A surface that mixes charges of both signs with polar loops and a few hydrophobic side chains poses a difficult chemical problem. A binder must displace water from it and give each buried polar group a new partner. Our example is a tellurite resistance TerB family protein from an unclassified Microcoleus, paired with an 85-residue minibinder. All structures here are computed, and every gain or loss in binding is a prediction rather than a measurement.

Target sequence: MSEQQQSDENLLSQGEPKKPLIFNSLSRAEAFAAIALAAIASDGYFTNTETRTIFLVLSRMKLFEGYSELQIKSVLDNLLQFLKQHGTEAFVNSAKEFLSPELQATAFAVSVDLVLSDGVLHKKEEKFLADLQHVLGVSDETADQLIHAMLIKNRG

Starting binder: NPEEFEVSEKQLALIEEFADRFEKRGETFAADAQREGVRDLRRAKAAGDPRRQKALWEATFRDGVNLTKDPAFREEYIREFRAVQ

In the starting model, the binder's third helix runs along target residues S25 to R28, touching E97 and F98 toward one end and G66 and Y67 toward the other. Its second helix reaches target E65 and E102. Each mutant is made from the incumbent, the best design so far, and compared with it.

## Mutant 1

With E36D/R52K/E58K/L67M, predicted binding is weaker. Binder K52, in the third helix, forms a salt bridge with target E97 where R52 hydrogen-bonded to the backbone of L99, and K58 adds hydrogen bonds to target N24. However, M67 only grazes the loop where L67 lay against target G66 and Y67, and binder N66 loses its hydrogen bond to E30. D36, like E36, scarcely reaches target R28. The new polar contacts may fail to repay the looser packing, although no change is tested alone. The starting design stays.

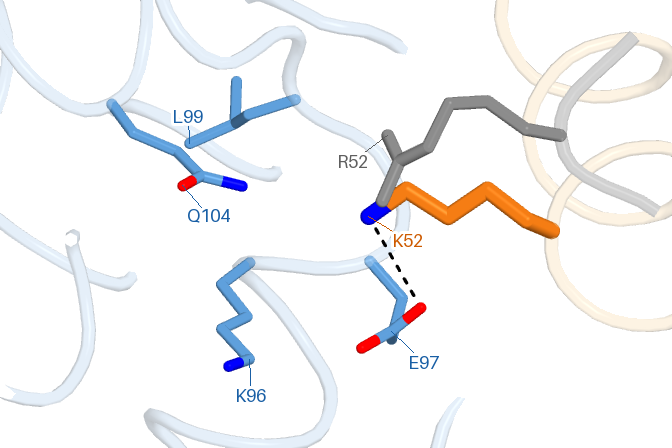
R52K near target K96, E97, L99 and Q104, with the old side chain gray, the new one orange and target residues blue. In every panel, a dashed line is a polar contact in that particular model; the description keeps to bonds found in a majority of the models.

## Mutant 2

R43A makes the modelled interface deteriorate sharply. Binder R43, in the second helix, forms a salt bridge with target E102, whereas alanine makes no lasting contact. Binder E58 also loses its packing against target S25. In this design the ion pair probably helps secure the helix, especially as binder D40 places another negative charge near E102. The change is dropped.

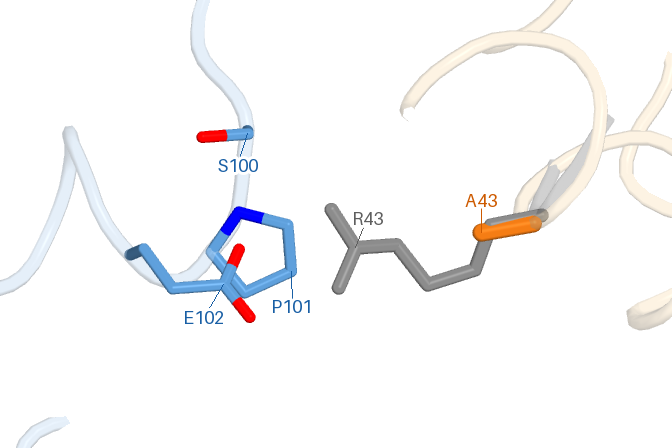
R43A beside target S100, P101 and E102.

## Mutant 3

The F29M/R51N/A55L/E58R mutant is predicted to bind much more weakly. It has no reliable docked arrangement, so we can reason only from the incumbent. There, binder F29 rests on target E65 and G66, R51 meets K18 and the backbone of K19, A55 sits against E97 and F98, and E58 lies on S25. Leucine may be too bulky for the space alanine occupies, but the other changes could equally be responsible. None is kept.

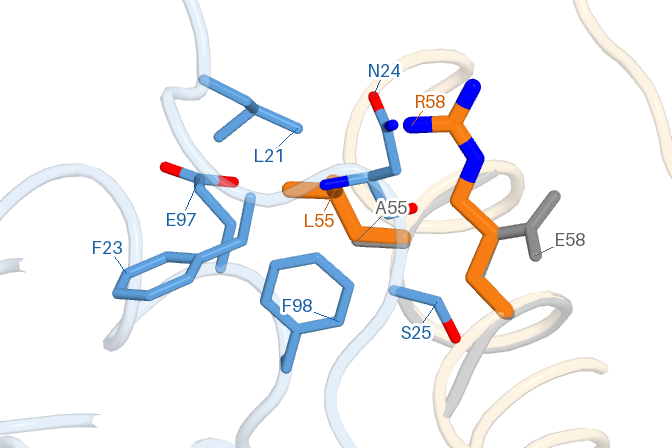
E58R and A55L, laid onto the incumbent's pose, with target L21, F23, N24, S25, E97 and F98.

## Mutant 4

For D40N/R51M/E58R/L67F, predicted affinity decreases greatly, and the model cannot place the binder with confidence. D40N removes a negative charge near target E102, which in principle relieves repulsion. Meanwhile, R51M removes the side chain's hydrogen-bond donors near the backbone of target K19, E58R reverses the charge beside S25, and L67F brings a rigid ring to G66 and Y67. Any relief seems to be outweighed, and the incumbent stands.

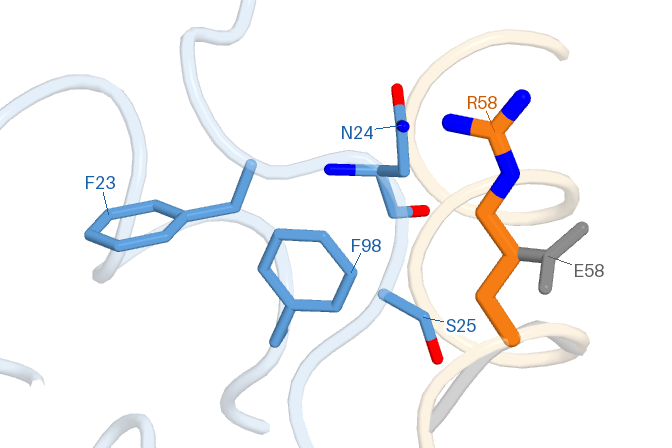
E58R superimposed on the incumbent's pose, near target F23, N24, S25 and F98.

## Mutant 5

The predicted effect of E36I/R51K/A59L/D63S is strongly negative, with no dependable pose. In the incumbent's third helix, A59 nestles against target S27, R28 and F98, while D63 engages R28 through both a salt bridge and a hydrogen bond to its backbone. Leucine might crowd the first site, and serine cannot supply the charge at the second. The loss of binder R51's guanidinium group, or of E36 at the fringe of target R28, may also contribute. All are discarded.

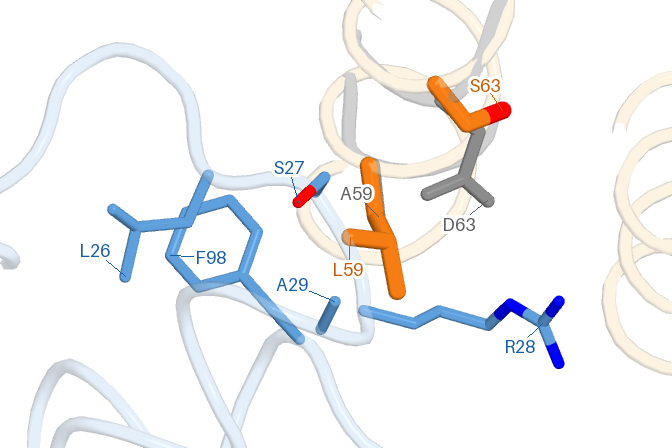
A59L and D63S, placed on the incumbent's pose, with target L26, S27, R28, A29 and F98.

## Mutant 6

R43E on its own gives far weaker predicted binding, and no trustworthy complex emerges. The binder arginine that pairs with target E102 becomes a carboxylate. Exchanging attraction for likely repulsion is a reasonable explanation in this sequence, consistent with the alanine result. The starting design remains the incumbent.

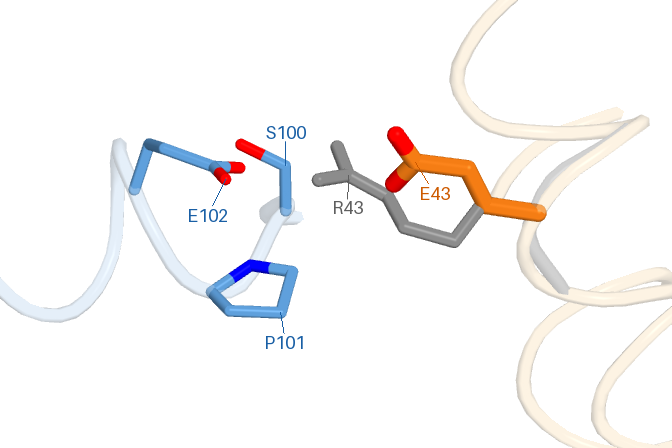
R43E overlaid on the incumbent's pose, beside target S100, P101 and E102.

## Mutant 7

With R52Q, predicted affinity increases. Where binder R52 hydrogen-bonds to the backbone of target L99, the shorter, neutral glutamine bonds to the backbone of E97. An amide may suit this spot because it can satisfy a backbone group without the cost of taking a charge out of water.

Elsewhere, binder R51 and K69 lose their hydrogen bonds to the backbones of target K19 and G66, and D63 no longer packs against S27. A simple tally of contacts therefore misses the gain. Since R52Q is the only change, it earns the credit and is carried forward.

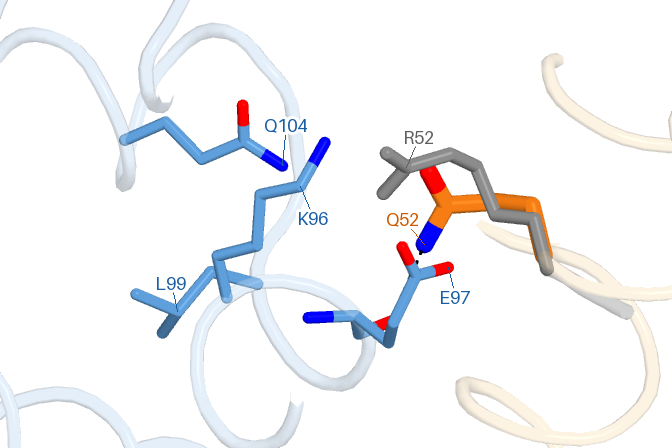
R52Q among target K96, E97, L99 and Q104.

## Mutant 8

When R43E is made in the Q52 incumbent, the modelled interface deteriorates severely. Binder R43 still pairs with target E102 before the change, and afterward the binder's position is uncertain. Glutamine at 52 is evidently not enough to offset the charge reversal, so the incumbent is retained.

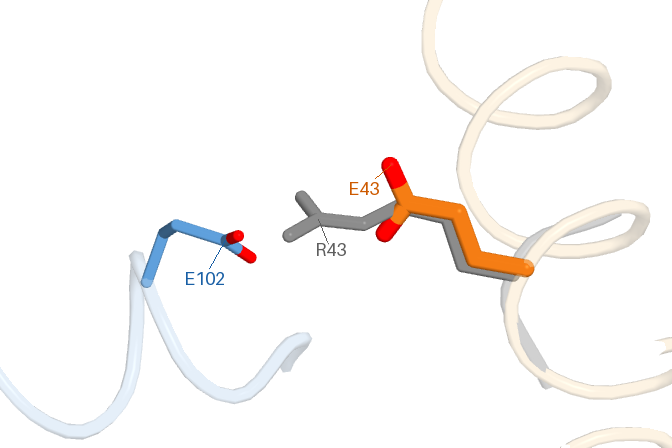
R43E, mapped onto the incumbent's pose, next to target E102.

## Mutant 9

D40R/R51K/E58R/D63E is predicted to bind far more weakly, and yields no convincing pose. Binder D40 lies at the edge of target R28 and S100, so arginine there could repel R28. R51 now forms a salt bridge with target E97, and D63 still holds R28. Lysine and glutamate preserve those charges but alter their reach, which may spoil the pairings. E58R also replaces the side chain lying on target S25. The causes cannot be separated, and nothing is adopted.

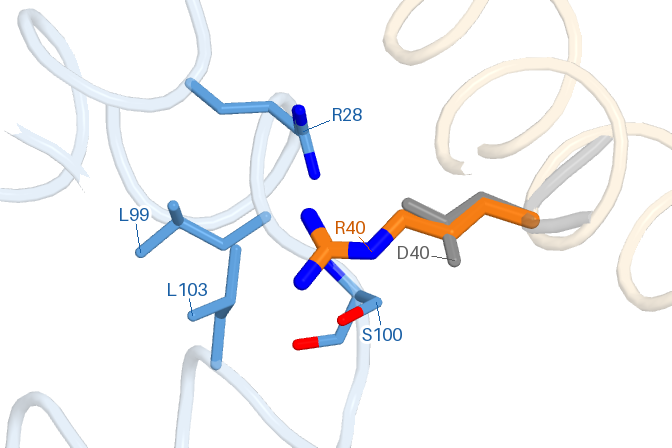
D40R set onto the incumbent's pose, with target R28, L99, S100 and L103.

## Mutant 10

Predicted affinity decreases steeply with E36L/R43K/R51K/R62L, again without a reliable complex. Each replaced binder residue forms a salt bridge with the target in the incumbent: E36 with R28, R43 with E102, R51 with E97 and R62 with E30. The leucines cannot pair with charges, and the lysines offer fewer hydrogen-bond donors than arginine. Disturbing these pairs together may be too costly, though that does not show each to be necessary. The incumbent is unchanged.

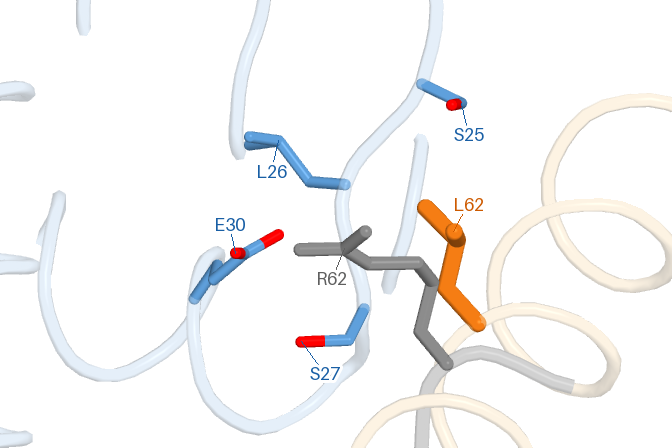
R62L with target S25, L26, S27 and E30.

## Mutant 11

P2E/F29A/R62N is predicted to bind more tightly. Binder N62 gives up arginine's salt bridge to target E30, but remains against L26 and S27 and hydrogen-bonds to S25. Binder E58 also gains a hydrogen bond to S25, and D63 now packs against R28. A compact amide plausibly lets the third helix fit this polar loop more closely.

In the second helix, A29 only brushes target E65 and G66, where phenylalanine rested. Binder position 2, in a loop, has no stable contact before or after. The credit belongs to the set, and all three changes enter the incumbent.

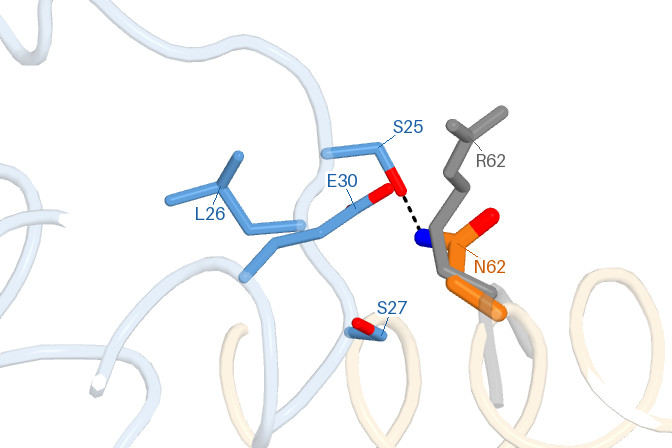
R62N facing target S25, L26, S27 and E30.

## Mutant 12

With E3D/R43E/L67I/T68V, the modelled interface improves. Binder I67 covers target G66 and Y67 as leucine did. In the binder's loops, D3 loses a marginal touch on target K18, and position 68 has no persistent contact as either residue. E43 replaces the salt bridge to target E102 with a close approach of like charges, and binder D32 comes near the similarly charged target E65.

These contacts do not explain the gain. R43E is very damaging alone in two earlier backgrounds, so its effect probably depends on the surrounding sequence, and we cannot say that it helps here. All four changes are carried forward.

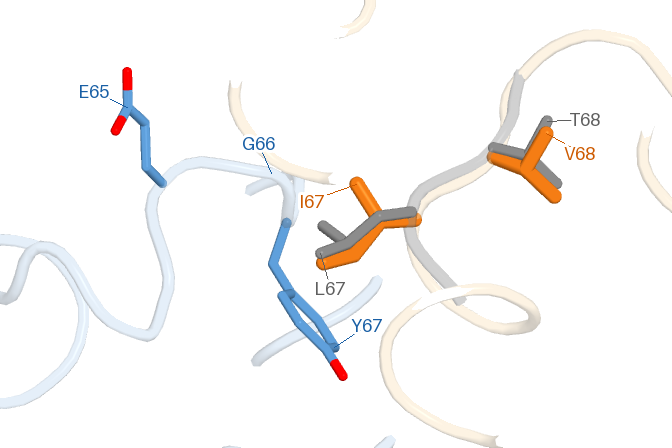
L67I and T68V near target E65, G66 and Y67.

## Mutant 13

E36D/R51K/D63S/I67L leaves predicted binding much weaker and the pose unresolved. In the incumbent, binder R51 lies against target L21 and pairs with E97, while D63 grips both the backbone and the charge of R28. Altering these residues together is a plausible cause. E36D affects only a marginal contact with target R28, and I67L restores a residue that previously packed against G66 and Y67. The mutant is set aside.

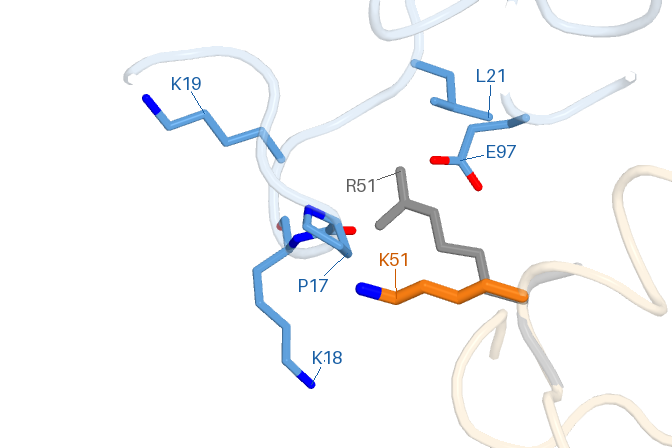
R51K, laid over the incumbent's pose, with target P17, K18, K19, L21 and E97.

## Mutant 14

The predicted effect of E43W is negative. Tryptophan removes the like-charge approach to target E102 and packs against P101, both apparently attractive features. However, binder R51 loses its salt bridge to target E97. The large ring may shift the binder enough to cost more than it gains locally. E43 stays.

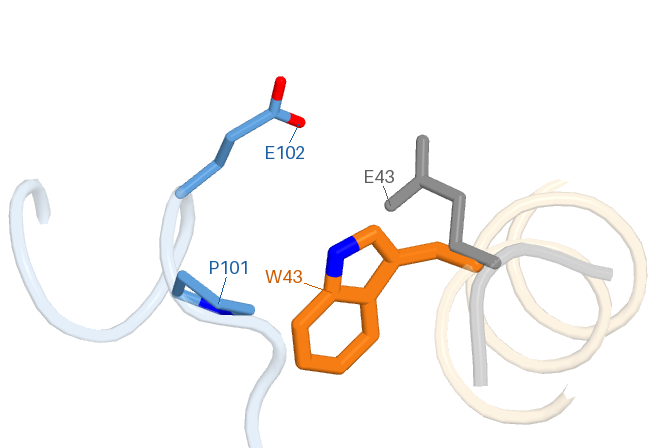
E43W beside target P101 and E102.

## Mutant 15

A33D/E36Q/T60D/N62F causes a large decrease in predicted affinity, and no credible pose is found. Binder A33 and E36 lie just within reach of target R28, and T60 hydrogen-bonds to it. Added aspartates might attract that arginine, but could also crowd negative charge around binder D63. Phenylalanine at 62 cannot reproduce asparagine's side-chain hydrogen bonding at target S25 and the backbone of L26. Either problem could contribute, and the incumbent holds.

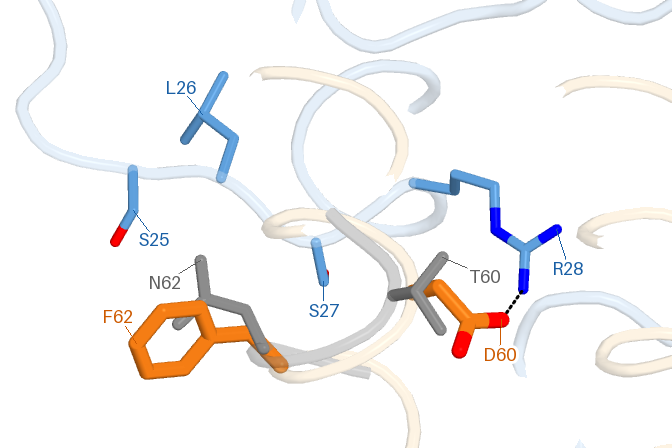
N62F and T60D with target S25, L26, S27 and R28.

## What the target asks of a binder

The best design is mutant 12, which carries P2E/E3D/F29A/R43E/R52Q/R62N/L67I/T68V. Its predicted binding is far stronger than that of the start, and its interface is modelled with confidence.

Final binder: NEDEFEVSEKQLALIEEFADRFEKRGETAAADAQREGVRDLREAKAAGDPRQQKALWEATFNDGVNIVKDPAFREEYIREFRAVQ

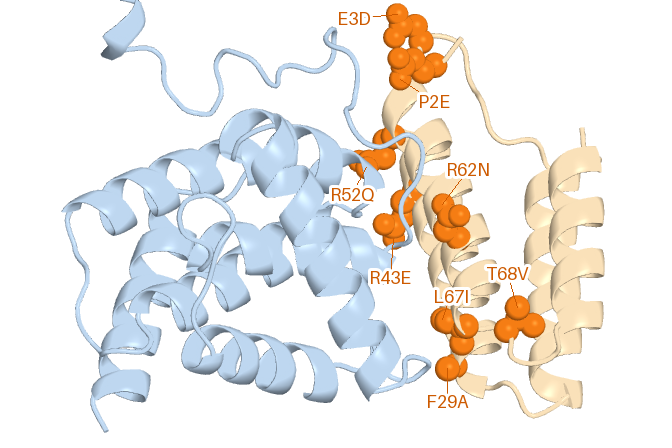
The final complex, with the target pale blue, the binder pale orange and side chains that differ from the start shown as orange spheres.

The predictions favor a third helix with compact polar side chains along target S25 to R28. Binder E58 and N62 hydrogen-bond to S25, and N66 bonds to S27, E30 and Y67. Target R28 is met by the carboxylates of D40 and D63 and by a hydrogen bond from T60. Around target E97 to L99, the models favor arginine at binder position 51 for the salt bridge and glutamine at 52 for backbone hydrogen bonds, the latter being the only gain traced to a single change.

The favored nonpolar contacts are modest: binder A55 and A59 against target F98, L56 against L99, and leucine or isoleucine at 67 against G66 and Y67. The predictions caution against enlarging those alanines, putting a hydrophobic residue at 62, or replacing R51, E58 or D63, even conservatively where that was tried, though this evidence comes from combined changes. Position 43 depends on context: the earlier designs favor arginine opposite target E102, while the final one accommodates glutamate and prefers it to tryptophan.